The target was acetolactate synthase from Enterovibrio.

Target sequence: MSQSHTLLINADDKPELLERLLRIVRHRGFRLTSLDMHHSDNGNAVEITLAVQSDRPVSNLQTQLDKLWDVSRVRLLPQEQQ

Starting antibody Fv, with its heavy chain (HC) and light chain (LC) each numbered sequentially: VH: EVQLQESGPSLVKPSQTLSLTCSVTGDSVTNQKWSWIRKFPGNKLEYMGYINTLGGTNYHPSLKSRISITRDTSKNQYYLQLNSVTTEDTATYYCASGSLDVWGAGTTVTVSS VL: DIVLTQSPATLSVTPGDSVSLSCRASQSVESGFHWYQQKSHESPRLLIKYISQSASGIPSRFSGSGSGTDFTLSINSVETEDFGMYFCQQRESSTPTFGGGTKLEIK

Structure prediction before any mutation:
């Protein structure tokens, strides 16, 4: 059964950051269901809230995103079950 | 403000293990990636590796067999361990934030008999 | 690994001159390209990130440009505090690498 997960991602404000992040989401077999991105303090960093669905363990996605040089933190937010 | 400070021995004998500590202030050691970089005599810089927010590591391929980067959240420190050193490991060692915008002052380590 | 080749190795200038430092990559670098300054007895200082973005607190006389394999750090009107070593770096691949450096010295 597919499950929903929400990730909070902190990263440098890199021009191609979002494109690379979304490419990883797709290649790892996660379906994007919502995306929210805001610049943080002084415009040098971004905070991304990413909601995804998959049959696969979300830890696979977390590990791959946390390998990106521009990403400083990947946090799995508490999951609300239906 | 994030500040980083290296500590450890300045002299290590060949074949021994080099162990360095980076003390982090102004941020939690679990809140971002943290790096080790070294500068050889002759001004050559080498990126050694990092530890990420999940405790995972990534190492320069040439060092992978002898390097270890770890952390201690209770002390807010992270560590470099480099096994089986030779004189070619003589360098100034820096800890730095993952984006390399904050660096420690560096500590010079000489590997000599 | 992506090899970065900096040129010239040494650049002798008079304060007030405008200069360009070159860095060439062995493979294309999309955006993960950075510049550092290191003065004697100091740690490296990030100047320019992601090709052309100034790091916090960096004077506007420093600028970066380039694409593909060719990258440039420009210093408009060199000041006496600018003398020292300059390193390029890529973090495009999983193995970050630095250039060999350019020494900026007084003529």
């Amino acid at each position: 059964m597919s499950q929903s997960h929400t990730l909070l991602i902190n990263a440098d404000d890199k021009p191609e950051l979002l494109e690379r992040l979304l490419r990883i989401v797709r290649h790892r077999g996660f379906r994007l269901t919502s995306l929210d991105m805001h610049h943080s303090d002084n415009g040098n960093a971004v905070e991304i809230t990413l909601a995804v669905q998959s049959d696969r363990p979300v830890s696979n996605l977390q590990t791959q995103l946390d390998k990106l040089w521009d990403v400083s933190r990947v946090r799995l937010l508490p999951q609300e079950q239906q | 403000e994030v500040q980083l400070q290296e500590s450890g021995p300045s002299l290590v004998k060949p074949s021994q293990t080099l162990s360095l500590t980076c003390s982090v202030t102004g941020d939690s050691v679990t809140n971002q990636k943290w790096s080790w970089i070294r500068k050889f005599p002759g001004n050559k810089l080498e990126y050694m590796g990092y530890i990420n927010t999940l405790g995972g590591t990534n190492y320069h391929p040439s060092l992978k067999s002898r390097i270890s980067i770890t952390r201690d959240t209770s002390k807010n420190q992270y560590y470099l361990q480099l096994n089986s050193v030779t004189t070619e490991d003589t360098a100034t060692y820096y800890c730095a934030s993952g984006s390399l915008d904050v660096w420690g002052a560096g500590t010079t380590v000489t590997v000599s008999s | 690994d992506i090899v970065l080749t900096q040129s010239p190795a040494t650049l002798s200038v008079t304060p007030g001159d405008s200069v360009s430092l070159s860095c060439r990559a062995s493979q294309s670098v999309e955006s993960g390209f950075h510049w550092y300054q290191q003065k004697s007895h100091e740690s490296p200082r990030l100047l320019i990130k992601y090709i052309s973005q100034s790091a916090s607190g960096i004077p506007s006389r420093f600028s970066g440009s380039g694409s593909g394999t060719d990258f440039t750090l420009s210093i408009n009107s060199v000041e006496t505090e600018d003398f020292g070593m300059y390193f390029c770096q890529q973090r495009e691949s999983s193995t970050p690498t630095f250039g060999g450096g350019t020494k900026l010295e007084i003529k």

All structures and binding effects described here came from computation, not measurement.

The first design, HC N52T with LC R91S, was predicted to increase affinity greatly. In CDR-H2, Thr52 kept the hydrogen bond to target Asp66 and added packing against target Lys67. In CDR-L3, Ser91 still touched target Trp69, and HC Leu100 now reached that ring while HC Tyr50 left it. Removing the long arginine may have let the tryptophan settle better, although the mutations were not tested separately. This design became the parent.

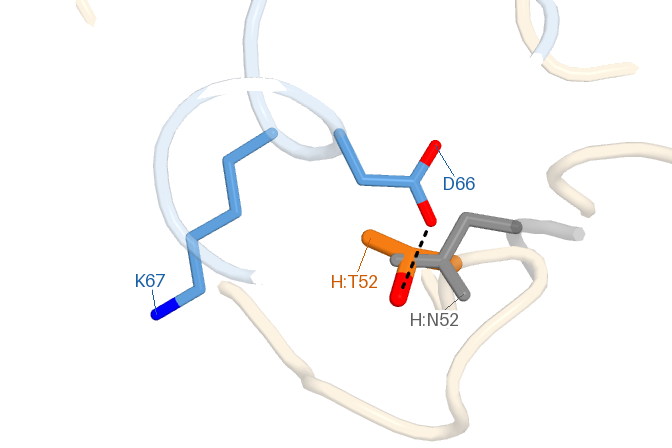
HC N52T beside target Asp66 and Lys67, with the old side chain in gray, the new one in orange and target residues in blue. The close-ups each come from a single predicted structure, whose polar contacts are dashed; the discussion ignores those that don't recur across predictions.

LC E30R/S31E was computed to be an affinity-reducing change. In CDR-L1, Arg30 exchanged the parent's salt bridge to target Arg20 for one to target Glu16. LC Glu31, replacing a serine hydrogen-bonded to Glu16, bonded to that residue's backbone but brought negative charge close to target Glu16 and Asp70. The lost bridge and the added repulsion probably outweighed the new pairing.

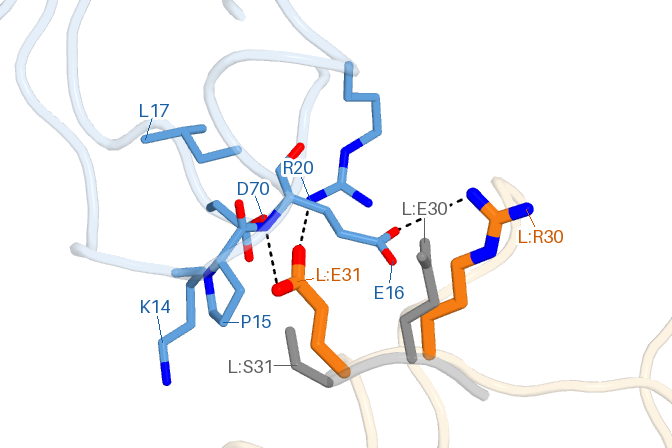
LC E30R/S31E near target Lys14, Glu16, Arg20 and Asp70.

In the HC K33V variant, predicted recognition of the target was far poorer. The parent's Lys33, in CDR-H1, hydrogen-bonded to the backbone of target Asp66, Leu68 and Val71, around the end of a helix, where exposed carbonyls welcome an ammonium group. Valine offered neither the reach nor the donors, and the complex could not be modelled reliably.

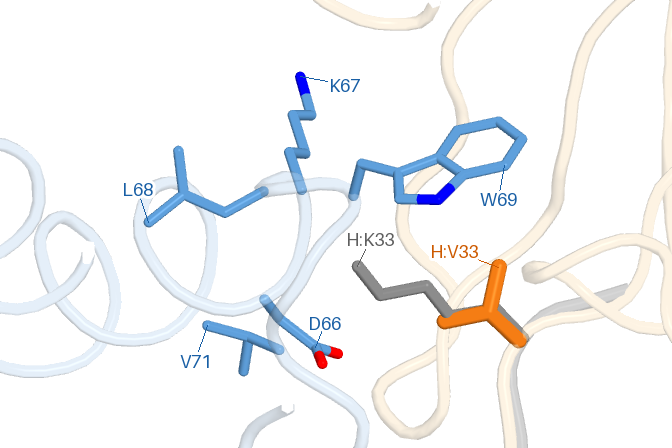
HC K33V laid onto the parent's pose, with target Asp66, Leu68 and Val71.

The predicted binding verdict on HC L54K/S99E was a severe worsening. Leu54 of CDR-H2 had rested against target Gln62 and Asp66, while Ser99 of CDR-H3 had only grazed target Trp69. No dependable arrangement emerged for the variant, so a penalty for burying either new charge remained conjecture.

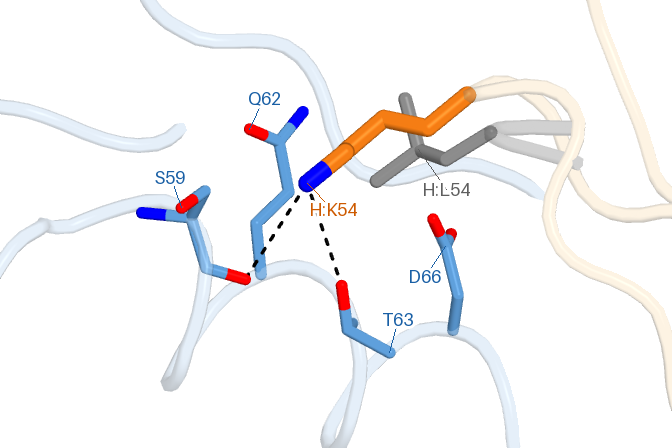
HC L54K with target Ser59, Gln62, Thr63 and Asp66.

The model suggested that LC E30S left affinity lower than before. Serine removed a negative charge near target Glu16, but gave up the salt bridge to target Arg20 and most of the packing on Glu16. The backbone of LC Ser31 also lost its bond to that glutamate. LC Glu30 apparently contributed more than its repulsion cost.

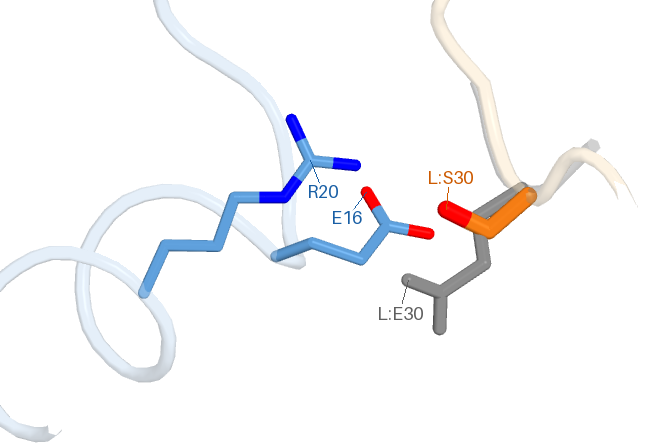
LC E30S with target Glu16 and Arg20.

Within the binder, LC Q89L was not predicted to alter affinity appreciably. Glutamine and leucine at this CDR-L3 position both lay against target Trp69, suggesting that the contact needed a side chain of about this size and had little use for the amide. The parent kept its glutamine.

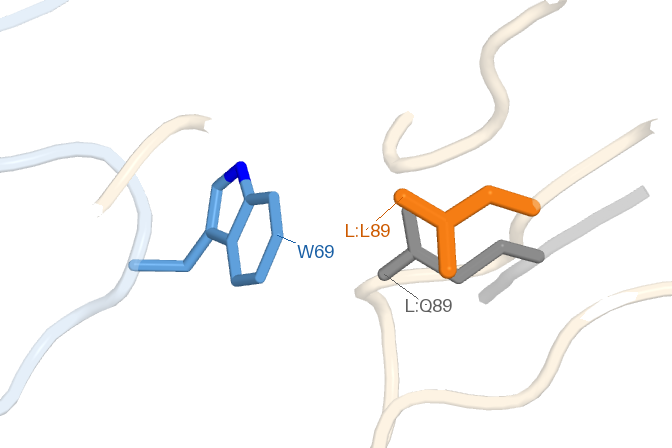
LC Q89L beside target Trp69.

HC G98F with LC S91R/E92K was modelled as an affinity-reducing combination. Phe98 gave CDR-H3 packing against target Trp69 and Ser72, where glycine had offered little, but the binder shifted and HC Leu100 lost the tryptophan. LC Arg91 also left it, bonding through its backbone to target Lys14, and LC Lys92 forfeited the salt bridge to target Arg20. The gains, including a bridge from LC Lys49 to target Asp41, seemingly did not cover these losses.

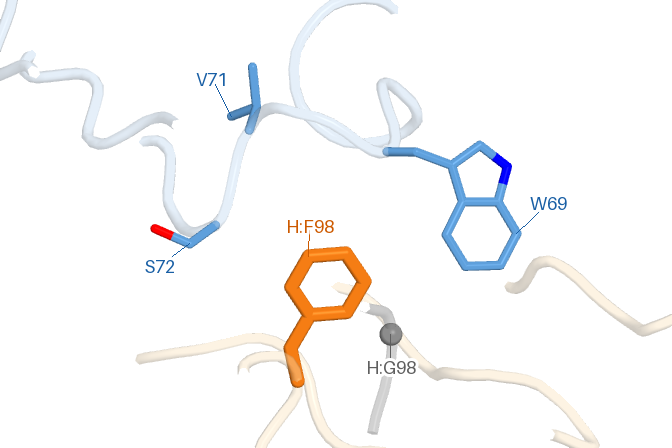
HC G98F with target Trp69, Val71 and Ser72.

In the design carrying HC L54F and LC G32N, computed recognition was much poorer. HC Phe54 extended its packing to target Val74 but lost the backbone hydrogen bond to target Asp66, while LC Asn32 found target Lys14 where glycine had no steady partner. Meanwhile HC Tyr50 lost its bond to the backbone of target Lys67, HC Thr52 its packing on that lysine, and LC Glu30 its packing on target Glu16. Added bulk at either site may have displaced these neighbors.

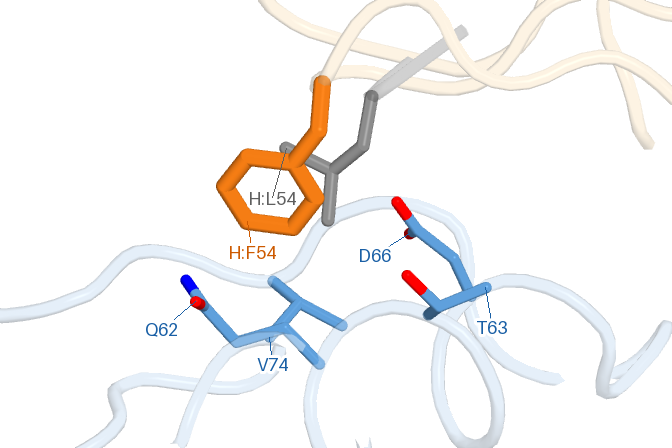
HC L54F with target Gln62, Asp66 and Val74.

For HC K33L, the verdict was that predicted binding worsened sharply. Leucine came closer to lysine in size than valine had, yet again no trustworthy pose was found. The two substitutions together suggested that the backbone of target Asp66, Leu68 and Val71 needed the lysine's charged tip, for which hydrocarbon was no substitute.

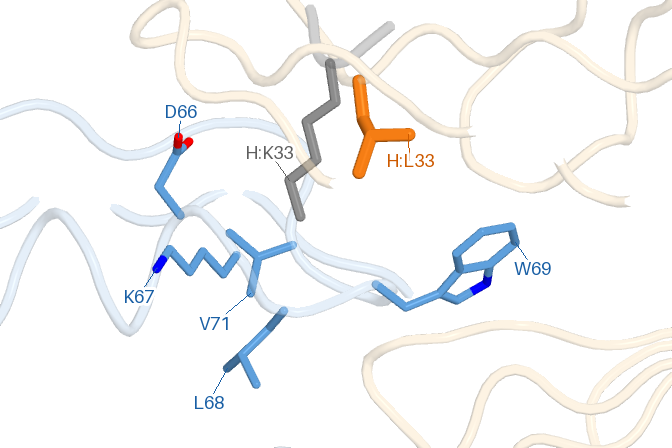
HC K33L with target Asp66, Leu68, Trp69 and Val71.

Modelling indicated that HC L54W/L100A left affinity far below the parent's. HC Trp54 covered target Gln62 and Asp66 as leucine had, but without the backbone hydrogen bond, and HC Ala100 made no lasting contact with target Trp69. HC Ser99 moved against that ring, apparently without compensating. Crowding in CDR-H2, lost packing in CDR-H3 or both could have been responsible.

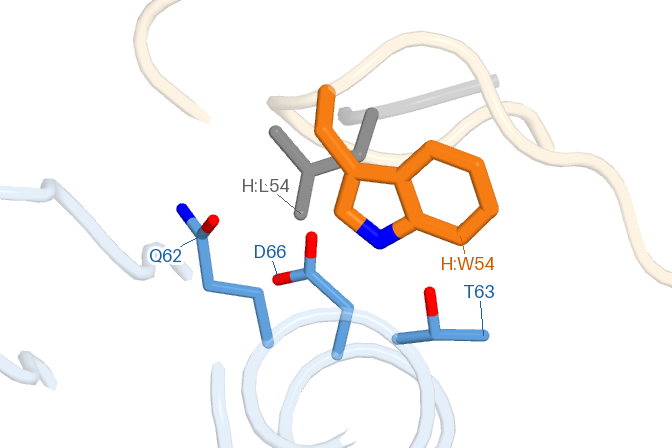
HC L54W with target Gln62, Thr63 and Asp66.

HC Y50N together with LC E30W/S31Y was predicted to decrease affinity greatly. In CDR-H2, the short Asn50 lost tyrosine's packing and hydrogen bond to target Lys67. LC Trp30 found no steady partner and LC Tyr31 leaned on target Lys14, so the polar links from these positions to target Glu16 and Arg20 vanished. Both chains thus surrendered specific contacts, and new packing of HC Asn58 on target Lys67 seemed a small return.

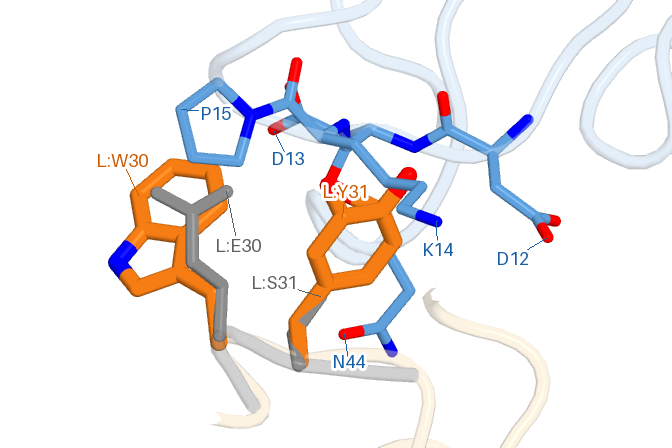
LC E30W/S31Y, with the parent laid onto the new pose, near target Asp12, Asp13, Lys14, Pro15 and Asn44.

In the modelled complex, LC E92D was an affinity-enhancing change. Asp92 in CDR-L3 preserved the salt bridge to target Arg20 and added a hydrogen bond to it from its own backbone, although the like charge of target Glu16 remained close. The shorter acid plausibly drew the arginine nearer to the loop. The mutation was carried forward.

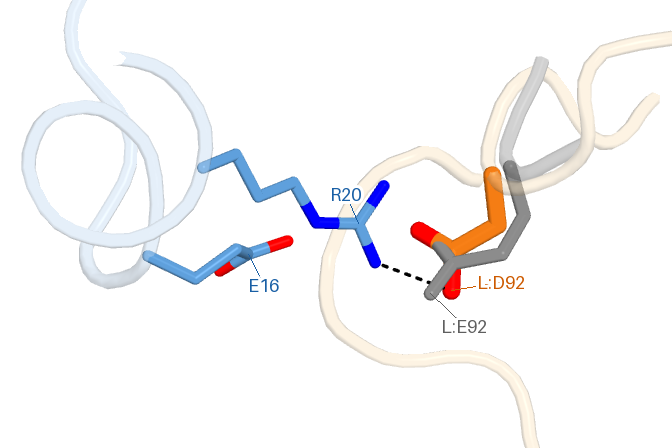
LC E92D with target Glu16 and Arg20.

In the LC Q53R variant, recognition was predicted to be better. Gln53 of CDR-L2 had only brushed target Asp13 and Asn44, whereas the longer arginine donated a hydrogen bond to the Asp13 backbone. Its positive charge may also have suited a target loop bearing both Asp12 and Asp13. This design became the parent.

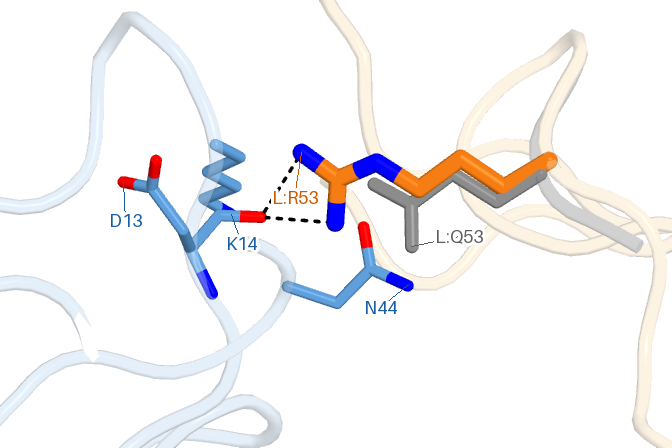
LC Q53R with target Asp13, Lys14 and Asn44.

The verdict on HC T57L was that computed binding held about steady. Either side chain at this CDR-H2 position scarcely reached target Lys67, as befitted a site on the rim. A hydrogen bond appeared elsewhere, between LC Arg53 and target Asn44, without clear benefit, and the mutation was not retained.

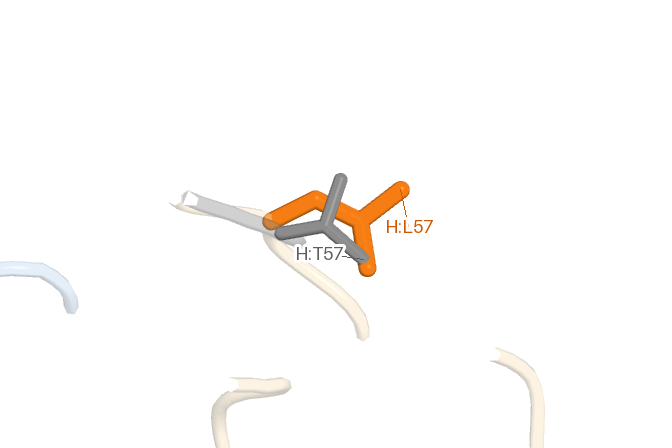
HC T57L, with no target residue near enough to be drawn.

The model suggested that HC T52S/T53N/L54H left affinity higher than before. Within CDR-H2, Ser52 kept the hydrogen bond to target Asp66, and His54 bonded to that acid through its side chain while preserving leucine's packing. HC Asn53 gave up threonine's bonds to Asp66 and instead lay along target Arg73 and Val74, bonding to the Val74 backbone. HC Gln32 now touched target Ser72, HC Lys33 paired with it backbone to backbone, and HC Tyr50 added a bond to the backbone of target Asp66. Closer engagement of the target strand probably explained the gain, which belonged to the mutations jointly. All three entered the parent.

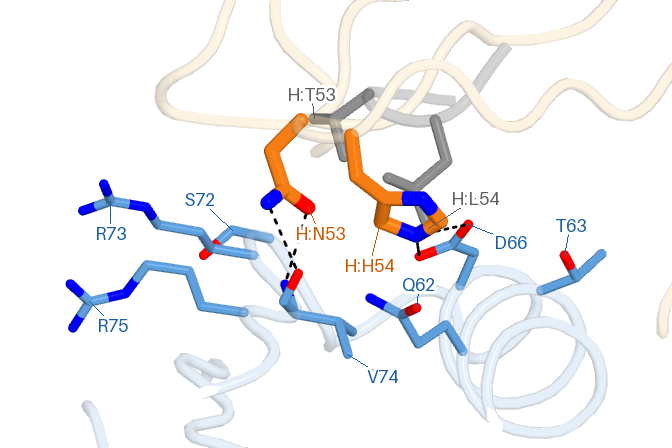
HC T53N/L54H with target Gln62, Asp66, Ser72, Arg73 and Val74.

Within the binder, LC S91Y was predicted to decrease affinity steeply. Tyrosine lay against target Trp69 as serine had, while LC His34 gained a hydrogen bond to that residue and LC Lys49 a salt bridge to target Asp12. These contacts did not explain the loss, although a large ring may have crowded the space around the tryptophan.

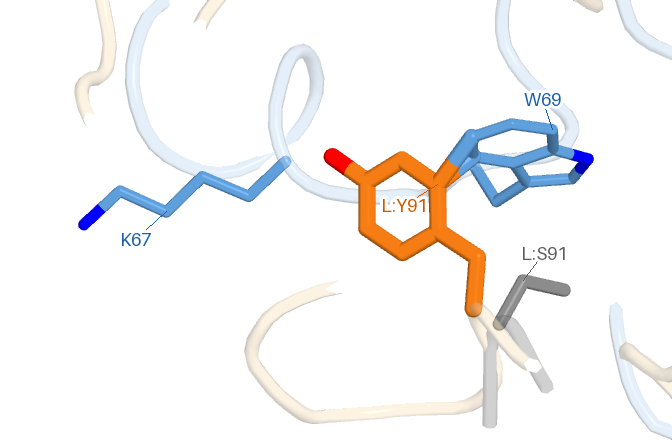
LC S91Y with target Lys67 and Trp69.

HC Y50L/N58E/L100E was computed to be affinity-reducing. HC Glu58 added a salt bridge to target Lys67, but HC Leu50 lost tyrosine's bonds to the backbone of target Asp66 and Lys67. HC Glu100 hardly met target Trp69, which also lost HC Tyr47 and LC Gln89 while acquiring LC His34 and Lys49. The new charge pairing was probably too little to offset the missing hydrogen bonds and the disturbed pocket.

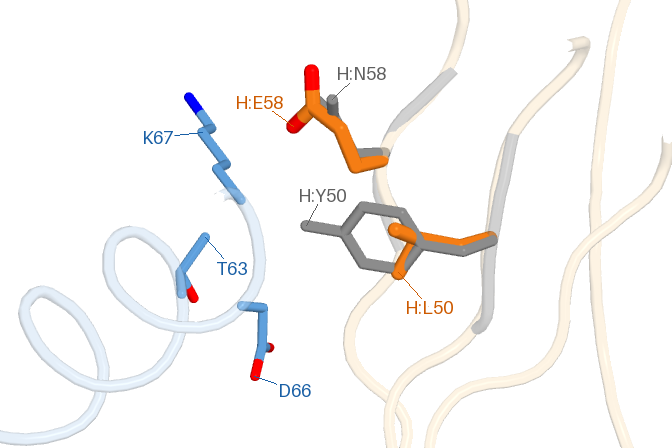
HC Y50L/N58E with target Thr63, Asp66 and Lys67.

With HC Y50F and LC S31T/S91K, predicted recognition was far poorer. HC Phe50 packed against target Asp66, Lys67 and Trp69 but lacked the hydroxyl that had bonded to the target backbone. LC Thr31 touched target Pro15 and kept the side-chain bond to target Glu16, but lost the one from its backbone. LC Lys91 set a long, charged side chain against target Trp69, from which LC Gln89 withdrew. The missing hydroxyl and a crowded pocket were both plausible causes, though neither was isolated.

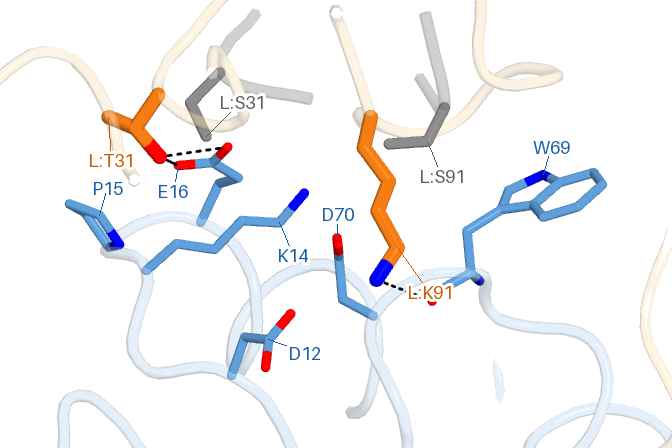
LC S31T/S91K with target Pro15, Glu16, Trp69 and Asp70.

The best design overall carried HC N52S/T53N/L54H and LC Q53R/R91S/E92D relative to the start. It was predicted to bind far better than the starting antibody, and its interface was modelled with confidence.

Final sequence: VH: EVQLQESGPSLVKPSQTLSLTCSVTGDSVTNQKWSWIRKFPGNKLEYMGYISNHGGTNYHPSLKSRISITRDTSKNQYYLQLNSVTTEDTATYYCASGSLDVWGAGTTVTVSS VL: DIVLTQSPATLSVTPGDSVSLSCRASQSVESGFHWYQQKSHESPRLLIKYISRSASGIPSRFSGSGSGTDFTLSINSVETEDFGMYFCQQSDSSTPTFGGGTKLEIK

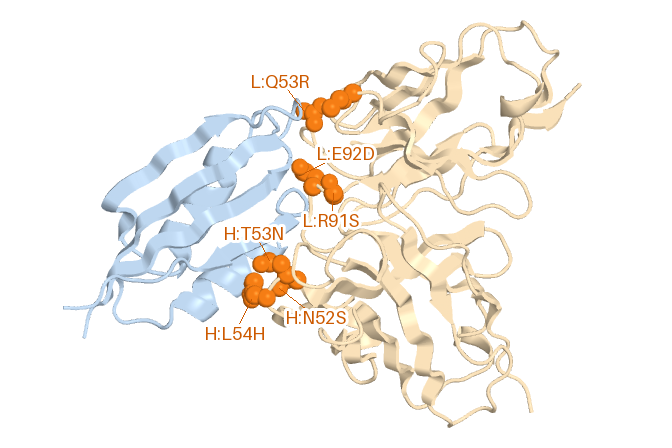
The whole final complex, with the target in pale blue, the binder in pale orange and the side chains that differ from the start as orange spheres.

The predictions favored a binder that enclosed target Trp69 and satisfied the exposed backbone around it. HC Tyr47 and Leu100 and LC Gln89, Ser91 and Pro96 lined the pocket. Leucine was tolerated at LC 89, but LC 91 did best when small. The target backbone from Asp66 to Val71 called for lysine at HC 33 and, on the evidence of combined mutations only, tyrosine at HC 50. Polar residues of modest size at HC 52 to 54 were favored as a set, holding target Asp66 and the strand at Arg73 and Val74.

On the light chain, the predictions favored acids facing target Arg20, with glutamate at LC 30 and aspartate at LC 92, and arginine at LC 53 to reach target Asp13. LC Ser31 bonded to target Glu16, and LC Tyr50, which was never varied, to target Asp12 and Asp70. The changes to avoid were aliphatic replacements for HC Lys33, bulk at LC 91 and loss of the salt bridges to target Arg20. Less certainly, the same held for phenylalanine or tryptophan at HC 54 and a small or acidic residue at HC 100.